The target is a KTSC domain-containing protein from the Klebsiella/Raoultella group.

Target sequence: MDHQPVKSSRIASIAYDEASGILEIRFHDATTLRYEKVPERIYRLFLQVVSKGRFYDGVIKGKFTEHRGSSR

Starting antibody Fv, with VH and VL each numbered sequentially: VH: QVQLVQSGAEVKKPGASVKVSCKASGYTFTDYYIHWVRQAPGQGLEWMGYINPDSGDTKYAQNFQDRVTMTRDTSISTAYMELSRLRSDDTAVYYCARSFFFEFASGGMDYWGQGTTVTVSS VL: DIVMSQSPSSLSASVGDRVTITCKSSQSILYVQRGLYLLAWYQQKPGKSPKLLIYWADFRDSGVPDRFSGSGSGTDFTLTISSLQPEDFATYYCQQSYKGSTFGQGTKLEIK

Modelled complex:
């Protein structure tokens, strides 16, 4: 997946696959998490917001099924 | 497991005050606003206000502005709502609920307390 | 304050029916910078706390069945239940979060 670097103290980059609806998040600690069935509108918002960490905690974390195979 | 647990039922006389607590667990308490919403018997939901637990900043609905105080204690992840000068039409179930915020785009109230019944004898 | 007007106040329907509930705001609730309508829908059953169904007008909360959908633009918003199930008989509320918060007066959905 093609990762976009972002400005955040927690998140290094994010990637999205339109065909599968998979959102992939790489953290600065090398943790990589994948979420299933994420609408493209959510990904586009994620790219735009100033606080990536707050958006992740409120909109993504615990709201979408975590894809099997998330890694560090 | 996000959970909001409220204090028990209260019976009050007109003119008294009531203070309801809401203890949060299973998430970072200071990252979410806490709202207070009441519901009189057979009636709809009425928003009373919210508190930002991080800053302590509050916003109150206009018709409660002069009678309500919302506070929190971050050391025990607990929010409080105090309603003063009670009258019989304050008889209701009082709920706390959390919502996430980023910038100005708040989401919905995704977790609610069990409710606290406050009865004001007339 | 922003007034939220729901219609109908009550409605009777049968299992399997398609149901539409509307909500109108007295002024815009659009967060222009992100293109988000700050509108949520809740389900409440007697004696229970409300349950979030929809946020930002058309995003389903986690665990909410696909038969629930939200839509709308401007000041007019709709909750649709595509095929009613026995567990869907409840009271439904819309709620704005643009300026403080305001709930609609509720719509009671009853079995026919």
């Amino acid at each position: 997946m093609d990762h976009q670097p972002v400005k955040s103290s927690r998140i290094a980059s994010i990637a999205y696959d339109e065909a599968s609806g998979i959102l992939e998040i790489r953290f600065h600690d090398a943790t990589t998490l994948r979420y299933e069935k994420v609408p493209e509108r959510i990904y586009r918002l994620f790219l735009q917001v100033v606080s990536k960490g707050r958006f992740y905690d409120g909109v993504i974390k615990g709201k979408f099924t975590e894809h099997r195979g998330s890694s560090r | 497991q996000v959970q909001l647990v409220q204090s028990g039922a209260e019976v009050k006389k007109p003119g008294a005050s009531v203070k309801v607590s809401c203890k949060a667990s299973g998430y970072t308490f200071t990252d979410y606003y806490i709202h207070w919403v009441r519901q009189a018997p057979g009636q709809g939901l009425e928003w009373m206000g919210y508190i930002n637990p991080d800053s302590g900043d509050t916003k109150y609905a206009q018709n409660f502005q002069d009678r309500v105080t919302m506070t929190r204690d971050t050391s025990i992840s607990t929010a409080y709502m105090e309603l003063s000068r009670l009258r019989s039409d304050d008889t209701a179930v009082y709920y706390c609920a959390r919502s996430f915020f980023f910038e100005f785009a708040s989401g919905g109230m995704d977790y609610w307390g069990q409710g606290t019944t406050v009865t004001v004898s007339s | 304050d922003i007034v939220m007007s729901q219609s109908p106040s009550s409605l009777s329907a049968s299992v399997g029916d398609r149901v539409t509930i509307t909500c109108k705001s007295s002024q815009s609730i659009l967060y222009v910078q992100r293109g988000l309508y700050l509108l949520a829908w809740y389900q409440q059953k007697p004696g229970k706390s409300p349950k979030l169904l929809i946020y930002w007008a058309d995003f389903r909360d986690s665990g909410v069945p696909d038969r629930f959908s939200g839509s709308g633009s401007g000041t007019d918003f709709t909750l649709t239940i595509s095929s009613l199930q026995p567990e869907d008989f409840a009271t439904y509320y819309c709620q704005q979060s643009y300026k403080g918060s305001t709930f609609g007066q509720g719509t009671k959905l009853e079995i026919k």

All structures and binding outcomes here are computed, not measured.

Problem: VH F100 rests against target G58 and V59. What does F to T at position 100 do?

Solution: The edit is predicted to be tolerated, but is not kept. T100 reaches only G58, which VH Y32 now also touches, perhaps compensating for the lost ring.

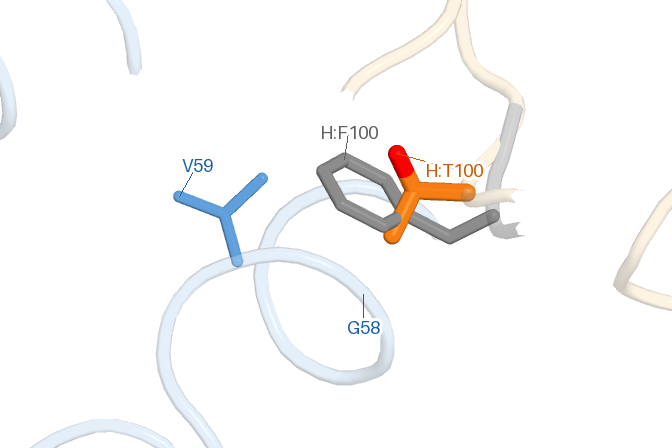
VH F to T at position 100, old side chain gray and new orange, with target G58 and V59 in blue. These views use one predicted model apiece and draw its polar contacts as dashes; the description keeps to bonds found in a majority of the models.

Problem: VL D58 forms a salt bridge with target R41. What follows from D to F at position 58?

Solution: Predicted binding is weaker. F58 finds no lasting partner, and VH D31 loses its backbone hydrogen bond to target R54. The ring probably cannot replace the charge pair.

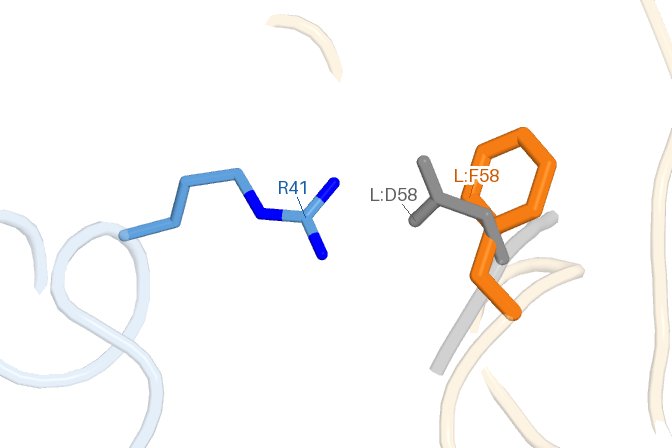
VL D to F at position 58, with target R41.

Problem: VH D110 makes a salt bridge with target K63. How does D to N at position 110 fare?

Solution: It underperforms in silico, with no reliable placement on the target. Losing the charge may contribute, since the similarly sized amide offers little in exchange.

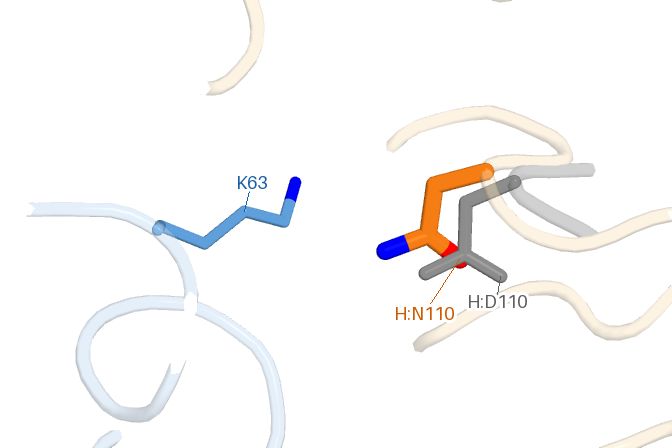
VH D to N at position 110, with target K63.

Problem: VH E103 hydrogen-bonds to the backbone of target V50. What about E to Q at position 103?

Solution: The modelled interaction gets weaker. Q103 only grazes target V49 and V50, suggesting that a carboxylate is the better hydrogen-bond acceptor for this loop.

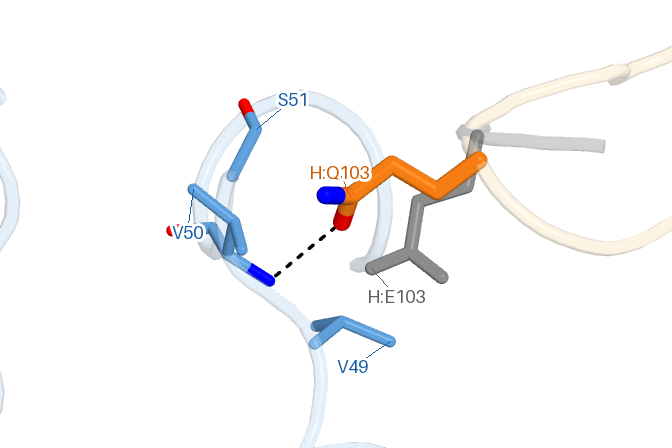
VH E to Q at position 103, with target V49, V50 and S51.

Problem: Return to VH D110, paired with target K63. What happens with D to Y at position 110?

Solution: Predicted binding is about the same, and the incumbent stays. Y110 lies against K63, while VH Y32 gains a hydrogen bond to target G58. New contacts can apparently offset losing this salt bridge.

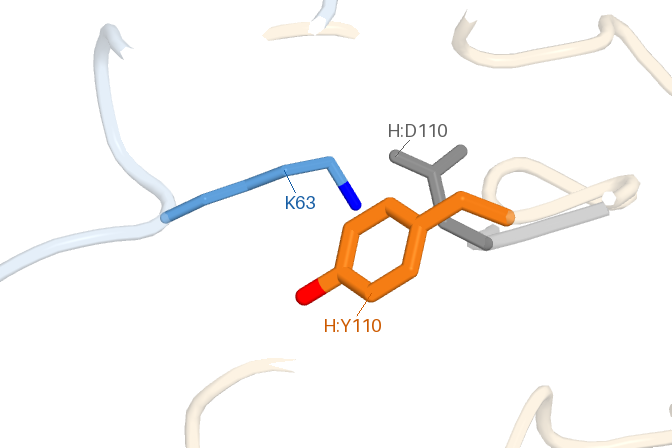
VH D to Y at position 110, with target K63.

Problem: VH takes D to P at position 31 and E to D at position 103, where the old residues hydrogen-bond to target R54 and V50, respectively. VL takes D to L at position 58 and F to Y at position 59; both old residues meet target R41, and F59 also touches I42. What results?

Solution: The design is predicted to bind far more weakly and cannot be placed with confidence. Losing the R41 salt bridge may contribute, but no edit is isolated.

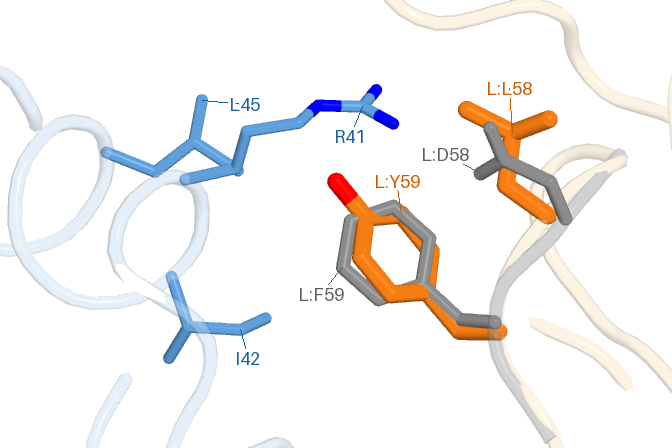
VL F to Y at position 59 and D to L at position 58, overlaid on the incumbent's pose, with target R41, I42 and L45.

Problem: VH E103 holds the backbone of target V50. How does E to W at position 103 compare?

Solution: The edit is predicted to be severely damaging, and the binding arrangement is uncertain. The bulky indole lacks the acid's acceptor oxygens and may crowd the loop.

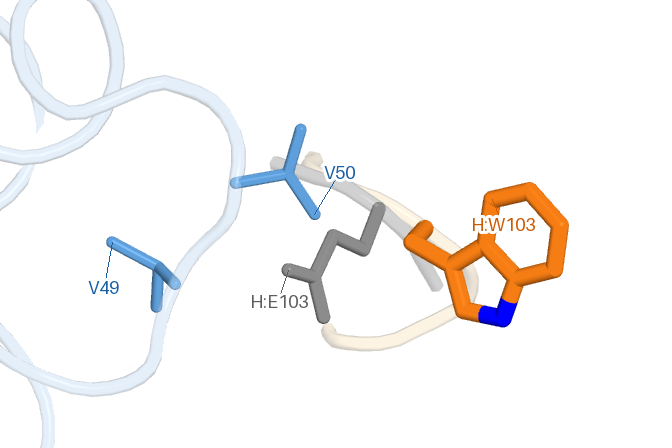
VH E to W at position 103, with target V49 and V50.

Problem: VH F100 touches target G58 and V59, and VH F102 touches V49 and F55. VL Q33 grazes target Q48, and VL S62 meets K63. What comes of VH F to M at position 100 and F to Y at position 102, plus VL Q to N at position 33 and S to D at position 62?

Solution: Predicted binding is much weaker. Disturbed hydrophobic packing is plausible, but there is no dependable structure to show the cause.

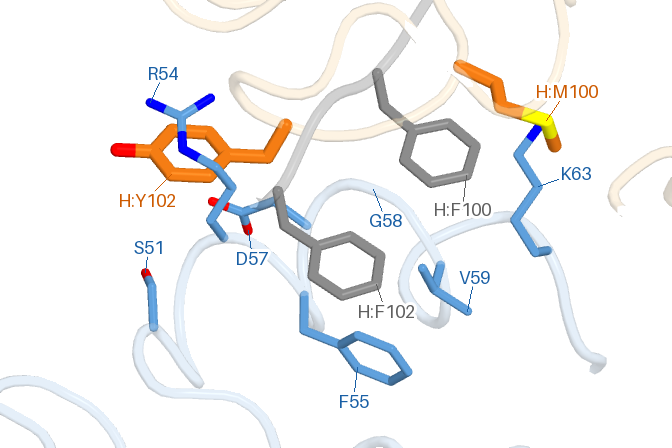
VH F to Y at position 102 and F to M at position 100, overlaid on the incumbent's pose, with target residues including F55, G58 and V59.

Problem: Consider again VH E103 and its hydrogen bond to target V50. What does E to G at position 103 do?

Solution: The design underperforms in silico. Glycine makes no stable contact, and VL R34 loses its packing against target Q48. Bulk alone therefore seems not to explain this position's sensitivity.

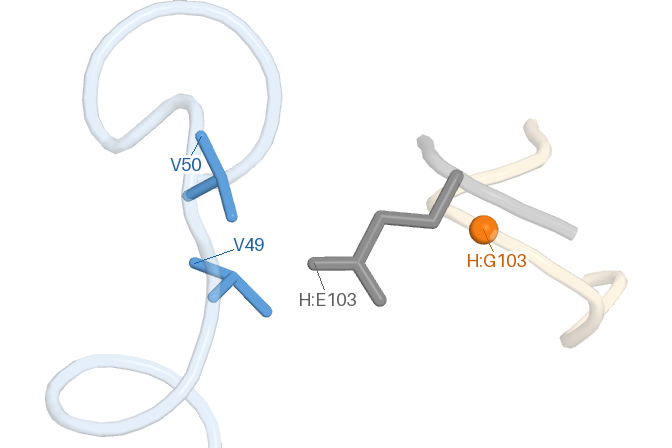
VH E to G at position 103, with target V49 and V50.

Problem: VH F101 lightly brushes target R54. What follows from F to Y at position 101?

Solution: The design is predicted to bind more tightly and becomes the incumbent. Y101 adds a hydroxyl but still only brushes R54, so the contacts do not explain the gain.

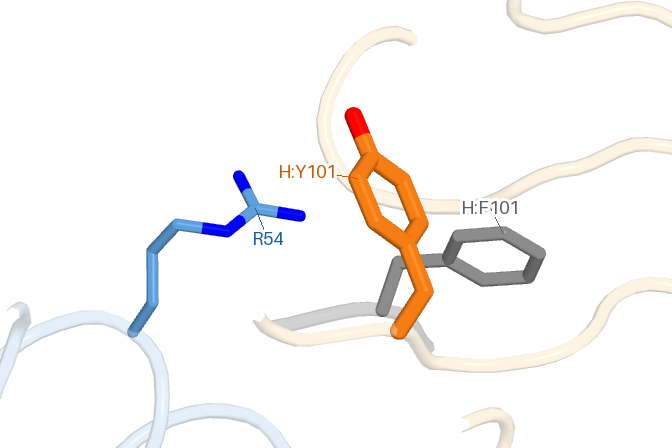
VH F to Y at position 101, with target R54.

Problem: VH D31 now pairs with target R54 but sits near the like-charged D57, and VH E103 bonds to target V50. VL R34 touches target L45 and Q48, hydrogen-bonding to the latter's backbone. What about VH D to S at position 31 and E to D at position 103, with VL R to Y at position 34?

Solution: The modelled interaction gets stronger, and all three edits carry forward. D103 hydrogen-bonds to the backbone of target V50 and S51 and to the S51 side chain. Y34 covers target L45, Q48 and V49, S31 removes a likely repulsion, and VH D54 takes over the R54 salt bridge. The shorter acid may fit the loop better, though the credit cannot be divided.

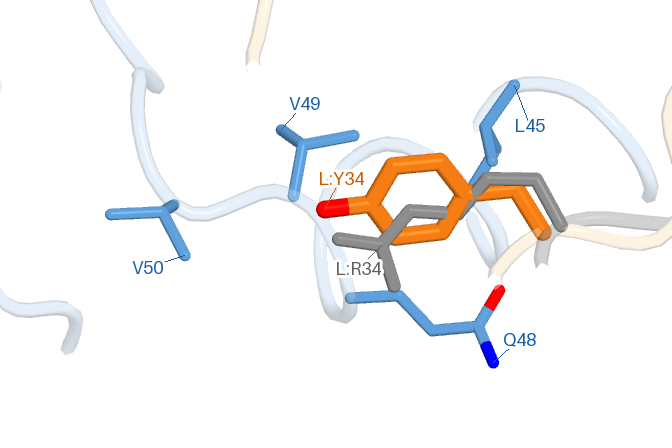
VL R to Y at position 34, with target L45, Q48, V49 and V50.

Problem: VH takes F to Y at position 100 and F to G at position 104; VL takes V to S at position 32 and Q to K at position 33. Of the old residues, only F100 steadily touches the target, at G58 and V59. How does this design fare?

Solution: It outperforms the incumbent in silico and replaces it. Y100 keeps the same packing, K33 grazes target V50, and VL S62 gains a hydrogen bond to the target K63 backbone, while the VH D54 salt bridge disappears. These shifts single out no edit as the cause.

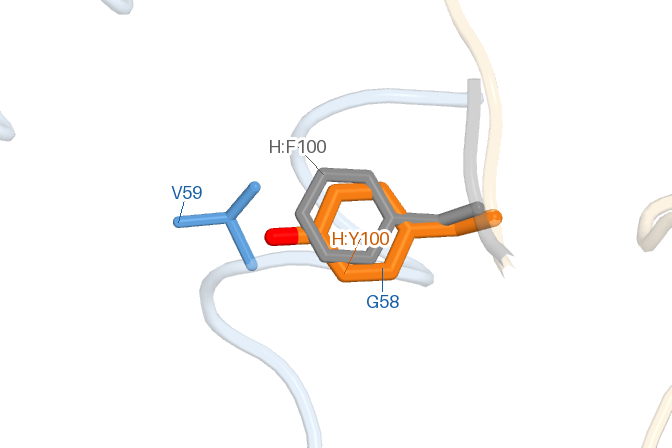
VH F to Y at position 100, with target G58 and V59.

Problem: VL D61 forms a salt bridge with target K63. What does D to Q at position 61 do?

Solution: The edit is predicted to be damaging. Q61 still lies against K63, so the missing charge is the likely reason.

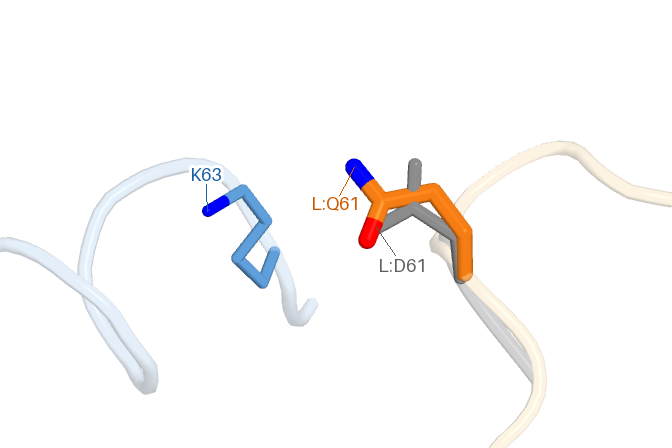
VL D to Q at position 61, with target K63.

Problem: VH D103 holds target V50 and S51, VL Y34 covers target L45, Q48 and V49, and VH D110 and VL D61 pair with target K63. What results from VH D to I at position 103 and D to Y at position 110, plus VL Y to V at position 34 and D to Q at position 61?

Solution: Predicted binding is far weaker, and no trustworthy complex emerges. Removing the loop-binding acid along with both acids at K63 probably costs too many polar contacts.

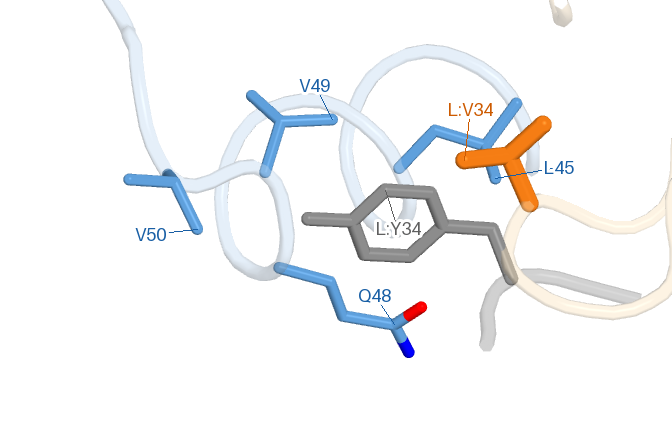
VL Y to V at position 34, with target L45, Q48, V49 and V50.

Problem: VH S31 bonds to target R54, and VH D103 to V50 and S51. VL F59 touches target R41 and I42, and VL D61 pairs with K63. What about VH S to E at position 31 and D to E at position 103, with VL F to M at position 59 and D to P at position 61?

Solution: The modelled interaction gets much weaker. E103 keeps the backbone bonds but loses the S51 side chain, and M59 settles against target P39, I42 and F64. E31 sits near target D57 and P61 scarcely reaches K63, so poorer charge matching may contribute.

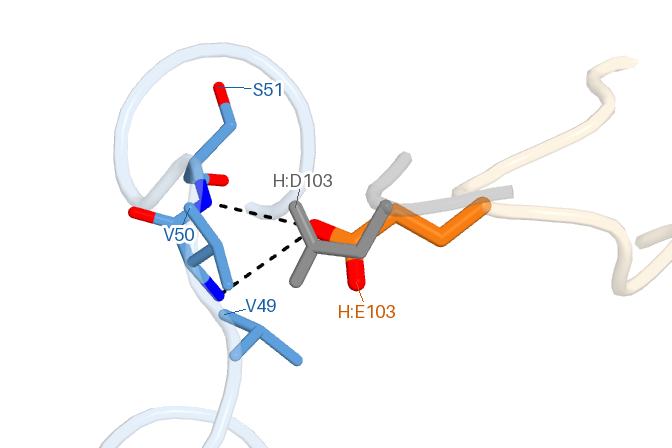
VH D to E at position 103, with target V49, V50 and S51.

Problem: In VH, Y100 touches target G58 and V59, Y101 now hydrogen-bonds to target R54, and Y111 grazes target K63. VL Y34 covers target L45, Q48 and V49. What follows from VH Y to H at position 100, Y to F at position 101 and Y to W at position 111, plus VL Y to V at position 34?

Solution: The design is predicted to bind more weakly. H100 loses V59, F101 touches R54 without the hydrogen bond, W111 has no lasting contact, and V34 only skims its patch. Several small losses probably add up.

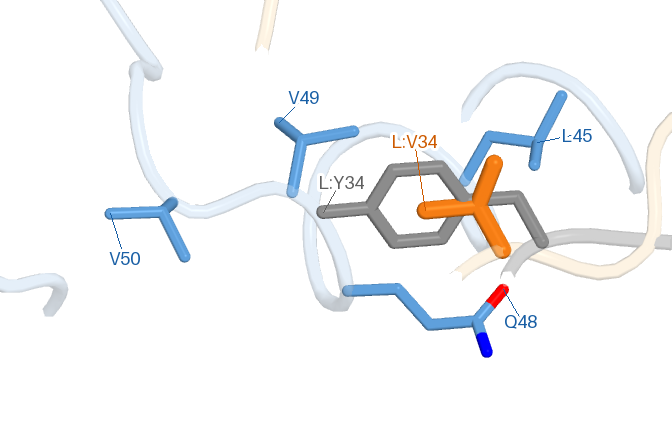
VL Y to V at position 34, with target L45, Q48, V49 and V50.

Problem: VH D103 holds target V50 and S51, VL L36 touches target L45, and VL D58 pairs with target R41. What comes of VH D to M at position 103, with VL L to F at position 36 and D to Q at position 58?

Solution: The design underperforms badly in silico, and its placement is unresolved. The two lost acids are the likely cause, since single edits at both positions also weaken predicted binding.

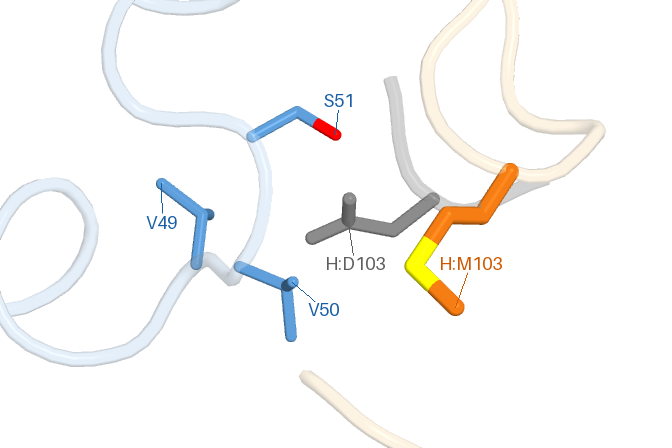
VH D to M at position 103, overlaid on the incumbent's pose, with target V49, V50 and S51.

The best design carries VH S31, Y100, Y101, D103 and G104, with VL S32, K33 and Y34. It is predicted to bind far more tightly than the start, with moderate confidence in the modelled interface.

Final sequence: VH: QVQLVQSGAEVKKPGASVKVSCKASGYTFTSYYIHWVRQAPGQGLEWMGYINPDSGDTKYAQNFQDRVTMTRDTSISTAYMELSRLRSDDTAVYYCARSYYFDGASGGMDYWGQGTTVTVSS VL: DIVMSQSPSSLSASVGDRVTITCKSSQSILYSKYGLYLLAWYQQKPGKSPKLLIYWADFRDSGVPDRFSGSGSGTDFTLTISSLQPEDFATYYCQQSYKGSTFGQGTKLEIK

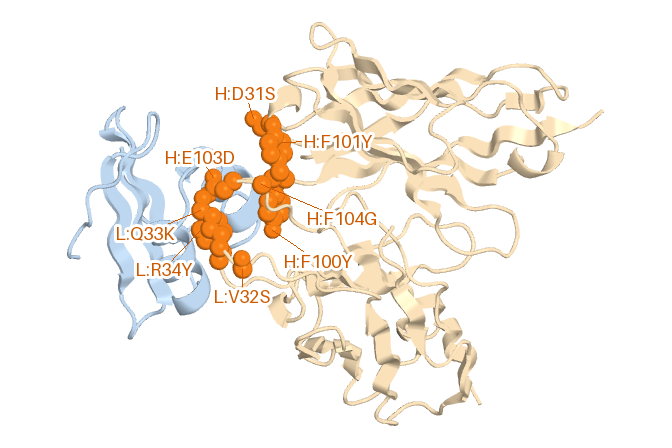
The final complex, target pale blue and binder pale orange, with side chains that differ from the start as orange spheres.

The predictions favor an acid at VH 103, aspartate in the best design, to accept hydrogen bonds from the target's V50 and S51 loop. They also favor acids at VL 58 and 61, facing target R41 and K63, while VH 110 tolerates aspartate or tyrosine but not asparagine. Aromatic rings supply much of the packing: VH 100 on target G58 and V59, VH 102 on V49 and F55, VL 34 on L45, Q48 and V49, and VL 59 on R41 and I42. Tyrosine is preferred to phenylalanine at VH 101, beside target R54. The predictions argue against neutral residues at VH 103, VL 58 and VL 61 and, less certainly, against a small side chain at VL 34 or an acid at VH 31, near target D57.